User: The target is a YozE SAM-like domain-containing protein from a marine sediment metagenome, possibly a single domain of it: MRTKYTEDFEMFWKNWPGRYNPDGPARKVGKRDAFEIWKTMDDEDRQDAISVLERVSYIGTKYLPDAHRWLKRRMWEDCLKT

The starting design is an antibody Fv: VH: QVQLQESGPGLVKPSETLSLTCTVSGGSINSPNRGWGWIRQPPGKGLEWIGSIDDRGNTYYNPSLKSRVTISVDTSKNQFSLKMNSMTAADTAVYYCARQNMPVTVGRTPLPLLNFNYWGQGTLVTVSS VL: QSALTQPPSVSGAPGQRVAISCTGSSANIGADNRVHWYQQLPRTAPKLLIYGKDNRSSGVPDRFSGSQSGTSASLVITGLQPEDEADYFCQSTKGGTYISVFGTGTKVTVL

Structure prediction before any mutation:
């Protein structure tokens, strides 16, 4: 059965920077795993996660976990603080 | 958990000003990406949005009510308020306060939600002479 | 400000499927806005069910689903249960603004 991703999750995934790759472009893995976490989140948490994605990209991605782990650990909350 | 509670008079005389306060607990009224709104419902009828205030202090009002409505925030009390002038019998309704998600953007793409995810229990305001 | 149009009532037997339409214009249902759905049980405040056209709010059973296409949106309830008897409201905005618009409301009756 094909997974139908929601519009807001596709927006999150499109703008997720991906993990550091010393040999080329950043890599994104685990889209379905990330969506499974996304489905458990409240609406305000999903919106907050989206709102900080440009800051995540700006800071750099060398030690960035994959998206599902970042979501599971609620790591967007650190980016909302000053 | 965020909770909202309306307070104010249940009876208002015609032509007078309604003043309602919503107290927010379990979260900050200054939370980023959040707005705070007032919605009313005449008995047995549908929902009518009155207005909202966002996390930057901008106010947005229903055009049909805008001339007589003011929404404000008191951050020191973690409260927001509604004032509505020139009340008539047609304004008799249950008044709800609610927390609203405000639009966010990433790149140049907006996510235009504006949904109300937490509501107070409502308070009946009757306008009667 | 025109409301979004909903049927006044729909009904179904337990276990059946009901659908509620929410019809607007390109100004209030389209690319610049998303439809949300609220359940209002008797004598209670509205409760968010579906937001952003198709996302279930936390704790909402998966028998509730939403969709949005063109100038319309739909809430579908499958496996209808007695506790689903309530009023249902859609909500959107006037496009390009922060002005909220609610639908006319639909009473769901479980037979």
């Amino acid at each position: 059965m094909r997974t139908k991703y929601t519009e807001d999750f596709e927006m999150f995934w499109k703008n997720w920077p991906g993990r550091y790759n010393p040999d080329g472009p950043a890599r994104k893995v685990g889209k379905r795993d990330a969506f499974e976490i996304w489905k458990t989140m409240d609406d305000e948490d999903r919106q907050d996660a989206i709102s900080v994605l440009e800051r995540v990209s700006y800071i750099g991605t060398k030690y960035l976990p994959d998206a599902h782990r970042w979501l599971k650990r609620r790591m967007w909350e650190d980016c909302l603080k000053t | 958990q965020v909770q909202l509670q309306e307070s104010g008079p249940g009876l208002v005389k015609p032509s007078e000003t309604l003043s309602l306060t919503c107290t927010v607990s379990g979260g900050s009224i200054n939370s980023p990406n959040r707005g705070w709104g007032w919605i009313r419902q005449p008995p047995g009828k549908g929902l009518e949005w009155i207005g909202s205030i966002d996390d930057r202090g901008n106010t947005y009002y229903n055009p049909s009510l805008k001339s007589r409505v003011t929404i404000s925030v008191d951050t020191s009390k973690n409260q927001f308020s509604l004032k509505m002038n020139s009340m008539t019998a047609a304004d008799t309704a249950v008044y709800y306060c609610a927390r609203q998600n405000m639009p966010v953007t990433v790149g140049r793409t907006p996510l235009p939600l504006l949904n109300f995810n937490y509501w107070g229990q409502g308070t009946l305001v009757t306008v009667s002479s | 400000q025109s409301a979004l149009t909903q049927p006044p009532s729909v009904s179904g037997a337990p276990g059946q499927r009901v659908a509620i339409s929410c019809t607007g214009s390109s100004a209030n249902i389209g690319a610049d806005n998303r439809v949300h759905w609220y359940q209002q049980l008797p004598r209670t405040a509205p409760k968010l069910l579906i937001y952003g056209k198709d996302n279930r709010s936390s704790g909402v059973p998966d028998r509730f689903s939403g969709s949005q296409s063109g100038t319309s949106a739909s809430l579908v309830i499958t496996g209808l249960q007695p506790e689903d008897e309530a009023d249902y409201f859609c909500q959107s905005t006037k496009g390009g603004t922060y002005i909220s618009v609610f639908g006319t409301g639909t009473k769901v009756t479980v037979l």

Where does it sit?

Reply: On a largely helical, acidic surface. The heavy chain meets Asp43, Glu44, Gln47 and Asp48, and its CDR-H3 reaches Met11, Ile50 and Glu54. The light chain covers Thr6, Glu7, Asp42 and Arg46. All structures and binding outcomes here are computational estimates, and none has been measured.

Binder residues carry H: or L:, and target residues have no prefix. Numbering is sequential along each chain. Each trial is compared with the parent, the best design so far.

User: What does L:Y51L/L:S58N do?

Reply: It ranks lower than the starting design. In the parent, framework residue L:Tyr51 lies against Asp43 and Arg46 and hydrogen-bonds to the latter, while L:Ser58 in CDR-L2 bonds to Asp42. The variant's placement is too uncertain to describe new contacts, and neither substitution can be singled out.

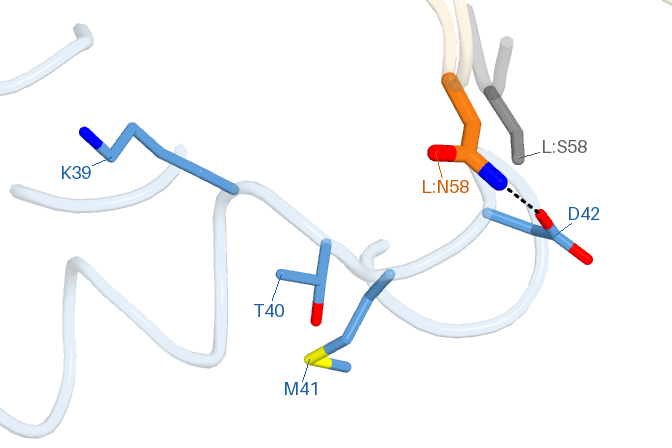
L:S58N near target Lys39 to Asp42, with the old side chain gray, the new one orange and target residues blue. Dashes in these pictures mark polar contacts in a single prediction; the description keeps to bonds found in a majority of the models.

User: And L:S57K, in CDR-L2?

Reply: This comes out ahead in the prediction and becomes the parent. The serine has no lasting contact, whereas lysine forms salt bridges with Asp42 and Asp43. A long, positive side chain suits this acidic patch, which probably outweighs losing L:Ser58's bond to Asp42.

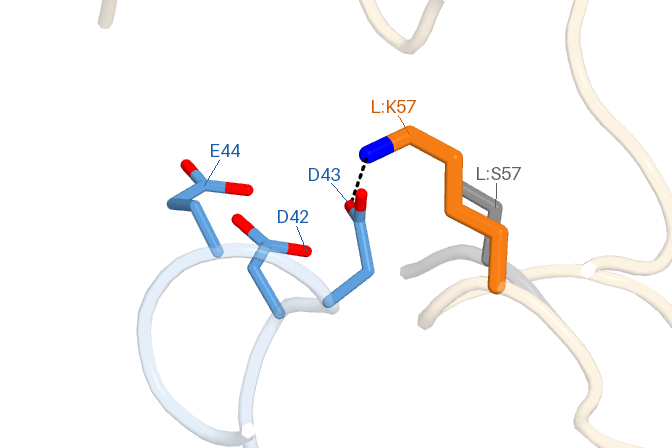
L:S57K with target Asp42, Asp43 and Glu44.

User: How does L:Y51N fare?

Reply: It is expected to hurt. In this parent, the tyrosine hydrogen-bonds to Asp8 and Arg46 and rests against Asp43. Asparagine only grazes Asp43. Although polar, it seems too short to replace a ring that holds its hydroxyl out to the target.

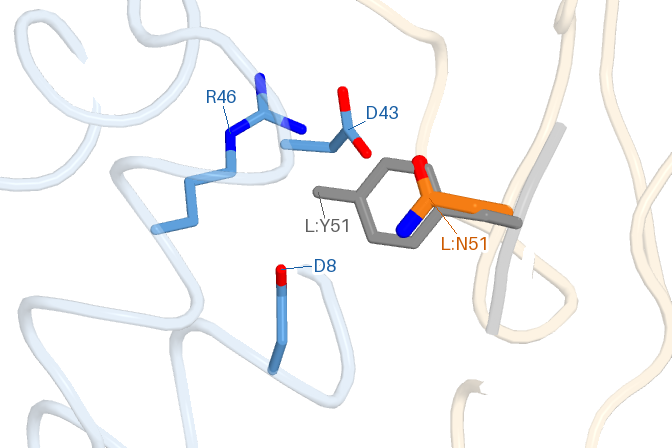
L:Y51N with target Asp8, Asp43 and Arg46.

User: What about H:N101Q/H:T109N, both in CDR-H3?

Reply: The pair ranks higher and is carried forward. H:Gln101 stays against Gln47 but gives up the asparagine's hydrogen bond to Asp43, and H:Asn109 merely brushes Met11, where threonine packed. Elsewhere, H:Arg34 gains a salt bridge with Glu44 and H:Val104 meets Ile50, though other hydrogen bonds go. The benefit may be indirect, and neither substitution can claim it alone.

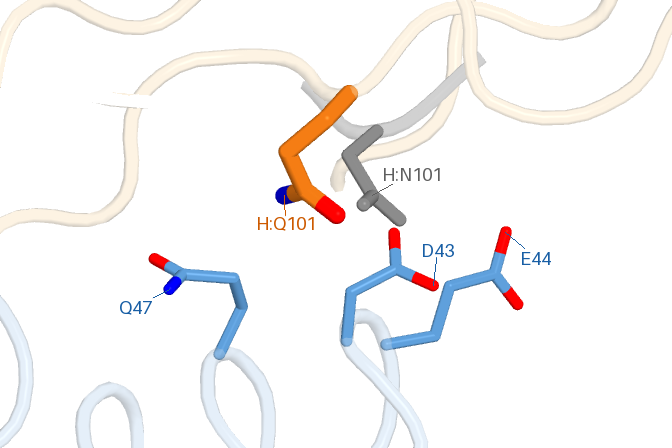
H:N101Q with target Asp43, Glu44 and Gln47.

User: Back in CDR-L2, what happens with L:K53Q/L:N55R?

Reply: The design falls behind in the prediction. L:Lys53 forms a salt bridge with Glu7, while glutamine finds no regular partner. L:Asn55 hydrogen-bonds to Thr6 and the Asp8 backbone; arginine trades these bonds for a salt bridge with Asp8, but brings its positive charge close to Arg46. The lost pairing or the repulsion could each contribute.

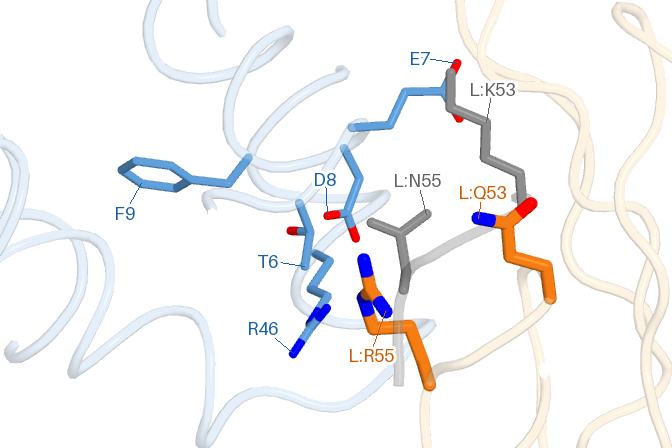
L:K53Q/L:N55R with target Thr6, Glu7, Asp8, Phe9 and Arg46.

User: What does H:R99Y do at the base of CDR-H3?

Reply: It ranks lower. Tyrosine can lie against Glu44 but cannot reproduce the arginine's salt bridge. H:Arg34 and H:Asn117 also lose their bonds to Glu44, and new contacts from H:Tyr118 apparently do not compensate.

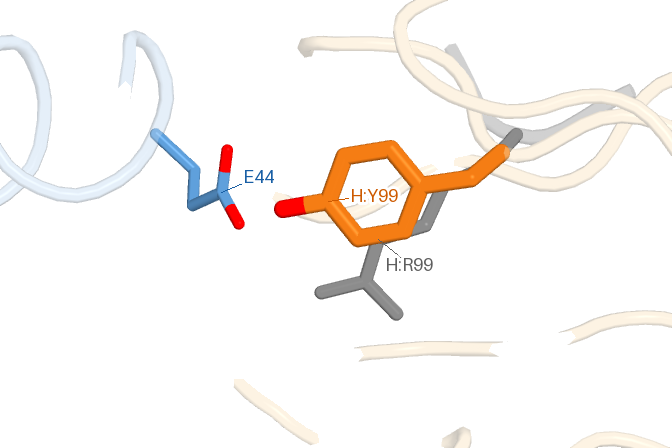
H:R99Y with target Glu44.

User: And H:Q101H/L:Y51N?

Reply: That comes out far behind in the prediction. Where glutamine only leans on Gln47, histidine hydrogen-bonds to Asp43 and Gln47 and touches Glu44. L:Asn51, however, again loses the tyrosine's bonds to Asp8 and Arg46. L:Y51N ranks lower alone in an earlier parent, so it is a likely contributor. The histidine's own effect remains unknown, despite its added contacts.

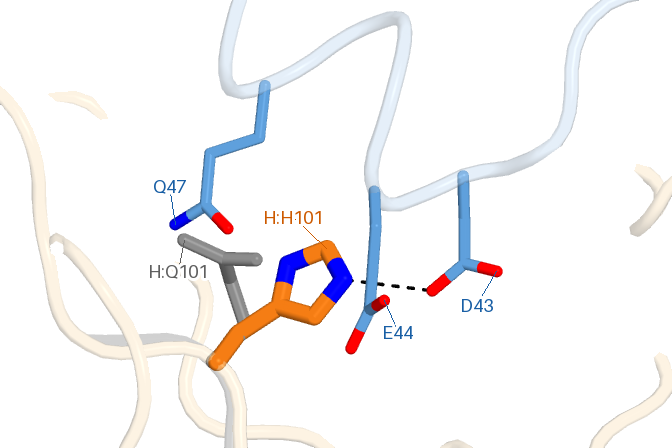
H:Q101H with target Asp43, Glu44 and Gln47.

User: How about H:N117L, toward the end of CDR-H3?

Reply: The substitution is expected to hurt. The asparagine hydrogen-bonds to Asp43 and Glu44, while leucine just rests against Glu44. It is similar in size but has no side-chain donor, so it probably leaves those carboxylates less well satisfied.

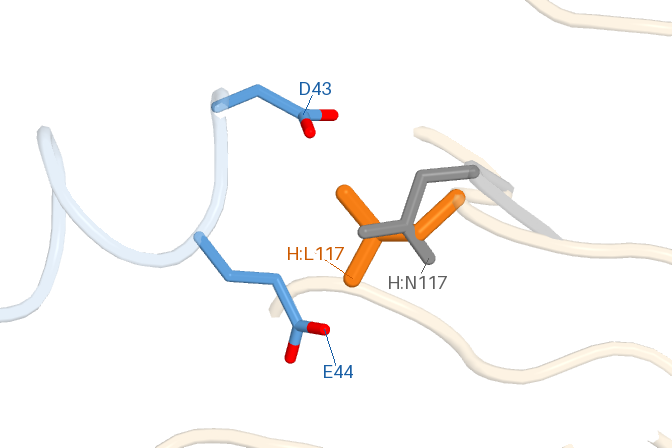
H:N117L with target Asp43 and Glu44.

User: What follows from H:L111E, in the same loop?

Reply: A lower rank. Leucine sits against Glu7, Asp8 and Met11. Glutamate keeps the Met11 contact but puts a negative charge beside Glu7, and repulsion is a plausible cause. The backbone bond from H:Gly107 to Glu54 also disappears.

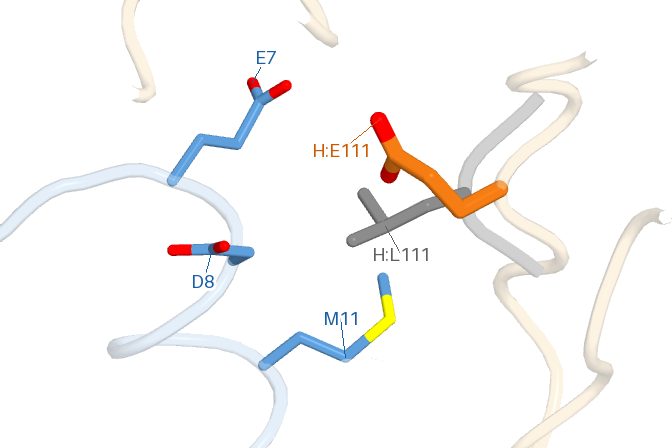
H:L111E with target Glu7, Asp8 and Met11.

User: And nearby H:L113F?

Reply: It also ranks below the parent. Phenylalanine keeps the leucine's contact with Gln47 and reaches Asp8, while L:Tyr51 stops packing against Asp8. The larger ring may crowd that spot, but the contacts do not clearly explain the result.

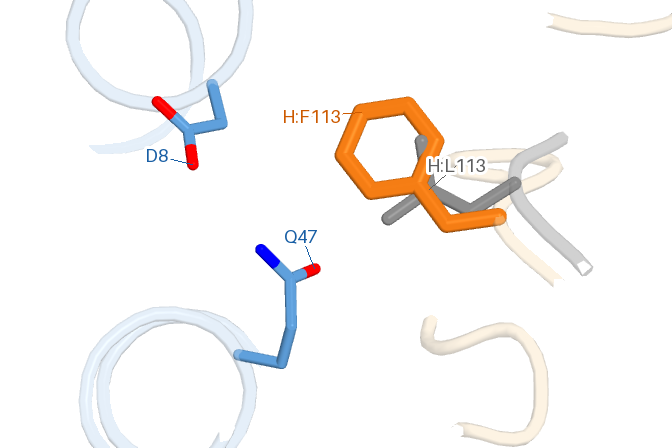
H:L113F with target Asp8 and Gln47.

User: What does H:R99H/H:V106T give in CDR-H3?

Reply: A design that ranks far lower. Histidine, usually uncharged, touches Glu44 without the arginine's salt bridge, and H:Asn117 loses its bonds to Asp43 and Glu44. H:Val106 nestles against Asn15 and Ile50, whereas the more polar threonine only skims Ile50 and Glu54. Both contact areas deteriorate, so the drop cannot be assigned to one substitution.

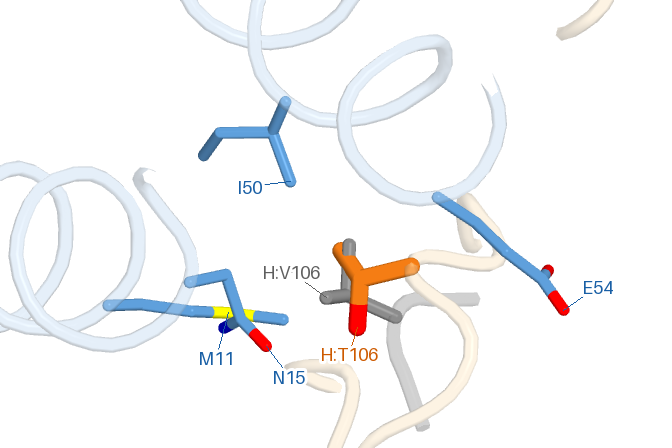
H:V106T with target Met11, Asn15, Ile50 and Glu54.

User: What about L:R56W, in CDR-L2?

Reply: It is expected to help, and it joins the parent. The arginine's contribution is a backbone hydrogen bond to Arg46. Tryptophan keeps this and lays its broad ring against Arg2, Thr6 and Lys39. Framework residues L:Val60, L:Pro61 and L:Asp62 now engage Arg2 too. A neutral aromatic probably suits these basic neighbors better than another positive charge.

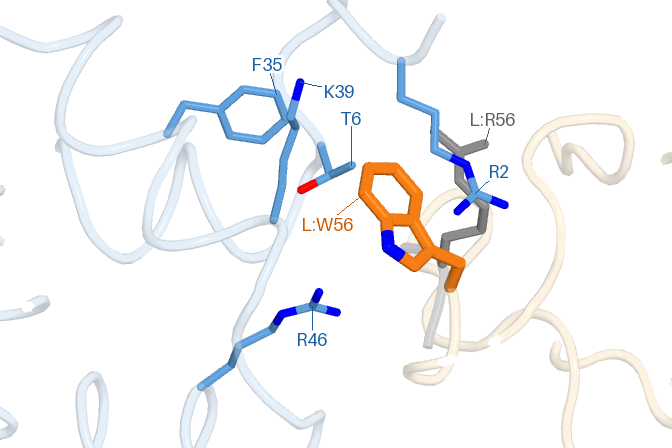
L:R56W with target Arg2, Thr6, Phe35, Lys39 and Arg46.

User: How does H:V104I do in CDR-H3?

Reply: It ranks about level, so the parent stays. Valine touches Ile50 and Ser51, and isoleucine touches Gln47 and Ser51. The extra carbon seems to shift the contact along the helix without improving it.

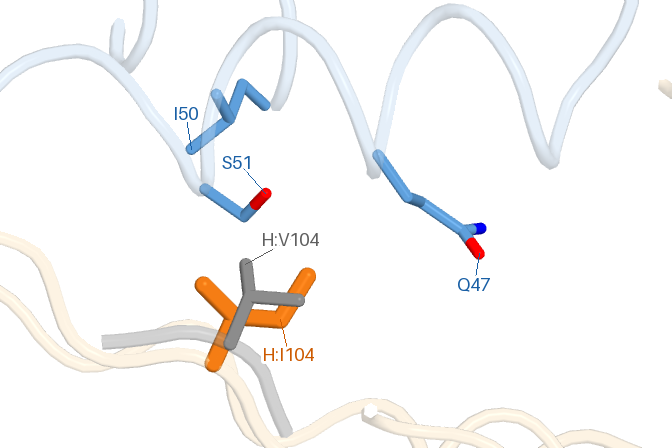
H:V104I with target Gln47, Ile50 and Ser51.

User: And H:P110V/L:Y98G, in CDR-H3 and CDR-L3?

Reply: The prediction is essentially unchanged, and the pair is not kept. H:Pro110 has no persistent target contact, and valine only brushes Met11. Neither L:Tyr98 nor its glycine replacement engages the target, which may explain why losing a whole ring is tolerated.

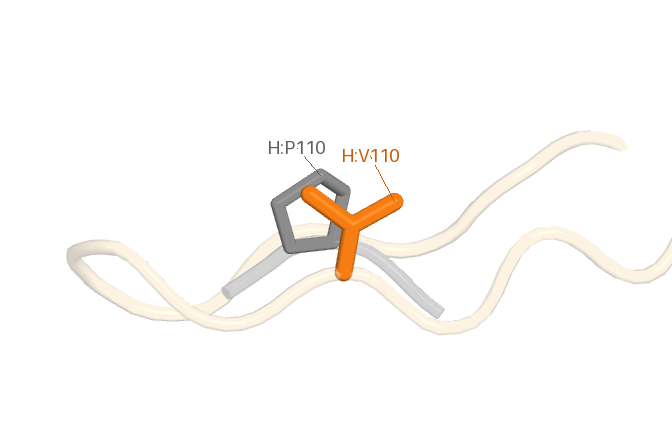
H:P110V, with no target residue near enough to show.

User: What if the substitutions are H:V104I/L:K94P?

Reply: They come out roughly even with the parent, which stands. Isoleucine now keeps the valine's contacts with Ile50 and Ser51 and adds Gln47, with no evident gain. In CDR-L3, neither L:Lys94 nor proline holds a target contact.

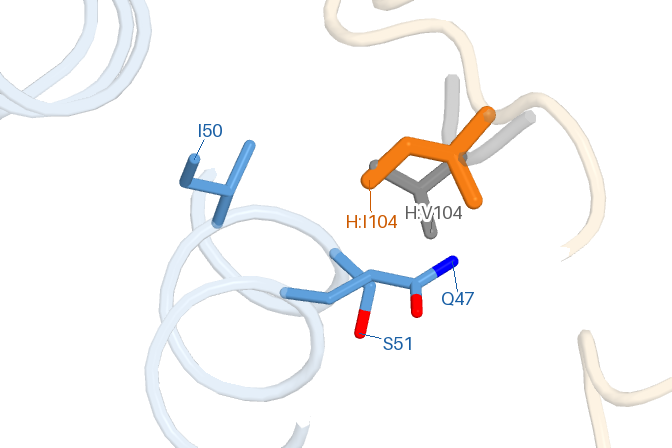
H:V104I with target Gln47, Ile50 and Ser51.

User: Does L:S100Q, also in CDR-L3, change anything?

Reply: The rank hardly moves, and the parent is retained. Neither serine nor glutamine makes a lasting contact, consistent with this loop lying outside the interface.

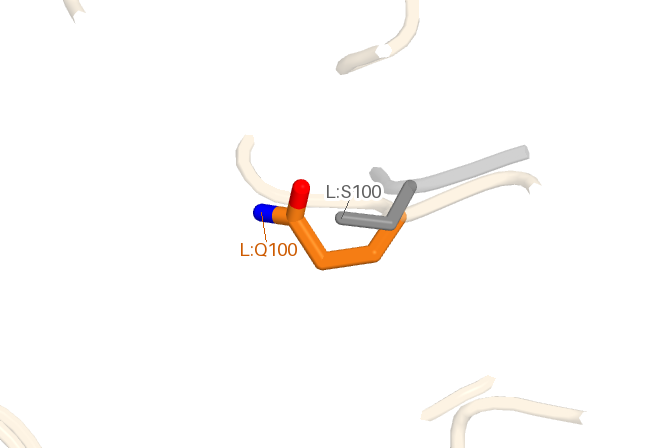
L:S100Q, with no target residue in drawing range.

User: What happens with H:R99D?

Reply: It comes out behind in the prediction. The salt bridge with Glu44 vanishes, and the short, negative aspartate finds no partner. Tyrosine and aspartate each rank lower here, as does the pair containing histidine, which suggests that this position needs arginine's charge and reach.

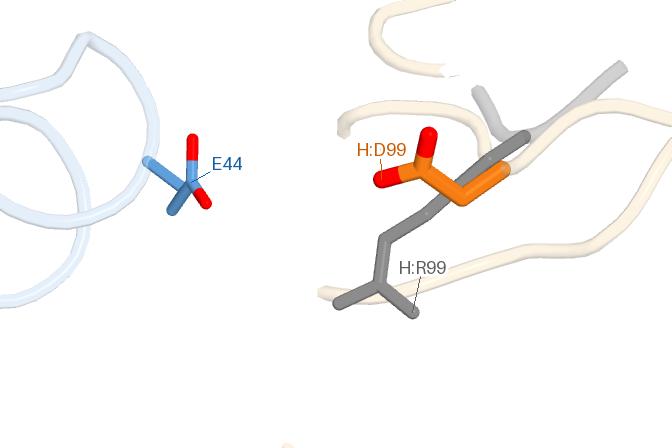
H:R99D with target Glu44.

User: And H:R34L, in CDR-H1?

Reply: This is expected to hurt. The arginine forms salt bridges with Glu44 and Asp48 and hydrogen-bonds to the Glu44 backbone. Leucine keeps none of that, and H:Asn117 also lets go of Glu44. A hydrophobic side chain appears poorly matched to this acidic stretch.

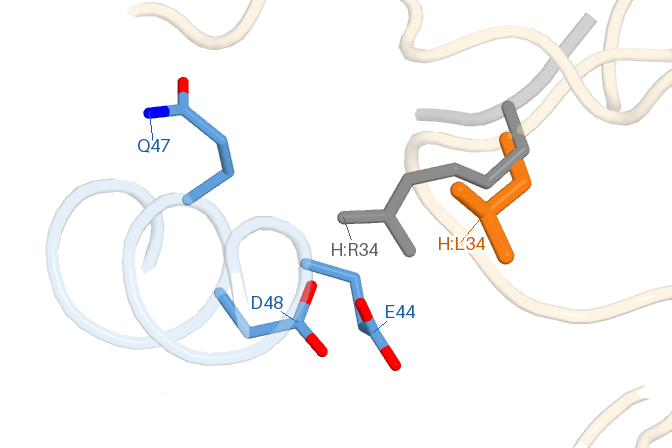
H:R34L with target Glu44, Gln47 and Asp48.

User: Which design is best overall?

Reply: The one carrying H:N101Q/H:T109N/L:R56W/L:S57K. It ranks far higher than the start, and its interface is modelled with confidence.

Its sequence is: VH: QVQLQESGPGLVKPSETLSLTCTVSGGSINSPNRGWGWIRQPPGKGLEWIGSIDDRGNTYYNPSLKSRVTISVDTSKNQFSLKMNSMTAADTAVYYCARQQMPVTVGRNPLPLLNFNYWGQGTLVTVSS VL: QSALTQPPSVSGAPGQRVAISCTGSSANIGADNRVHWYQQLPRTAPKLLIYGKDNWKSGVPDRFSGSQSGTSASLVITGLQPEDEADYFCQSTKGGTYISVFGTGTKVTVL

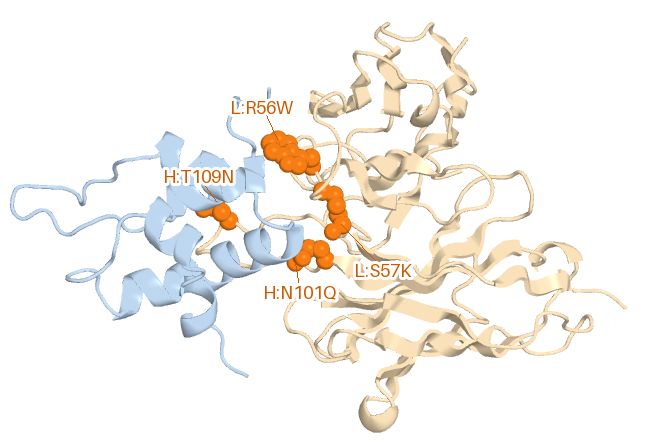
The final complex, with the target pale blue, the binder pale orange and side chains that differ from the start as orange spheres.

User: So what does this target want from a binder?

Reply: The predictions favor positive side chains placed against its acids: H:Arg34 at Glu44 and Asp48, H:Arg99 at Glu44, and L:Lys57 at Asp42 and Asp43. L:Lys53 and L:Arg34 pair with Glu7, though their individual worth is untested. Hydrogen bonding matters too, with H:Asn117 serving Asp43 and Glu44, and L:Tyr51 reaching Asp8 and Arg46.

Near the target's Arg2 and Lys39, the predictions favor a broad, neutral ring, L:Trp56. Along the helices, they favor keeping moderate aliphatic side chains: H:Leu111 at Met11, H:Leu113 at Gln47, and valine or isoleucine at H:104. H:Val106 also covers Ile50, although its replacement appears only in a pair.

They disfavor stripping charges or hydrogen-bond donors from around Glu44, shortening L:Tyr51, putting an acid beside Glu7, enlarging H:Leu113 to phenylalanine and, less certainly, bringing a positive side chain near Arg46. The CDR-L3 substitutions tried offer no predicted gain, and added contacts do not by themselves mean a higher rank.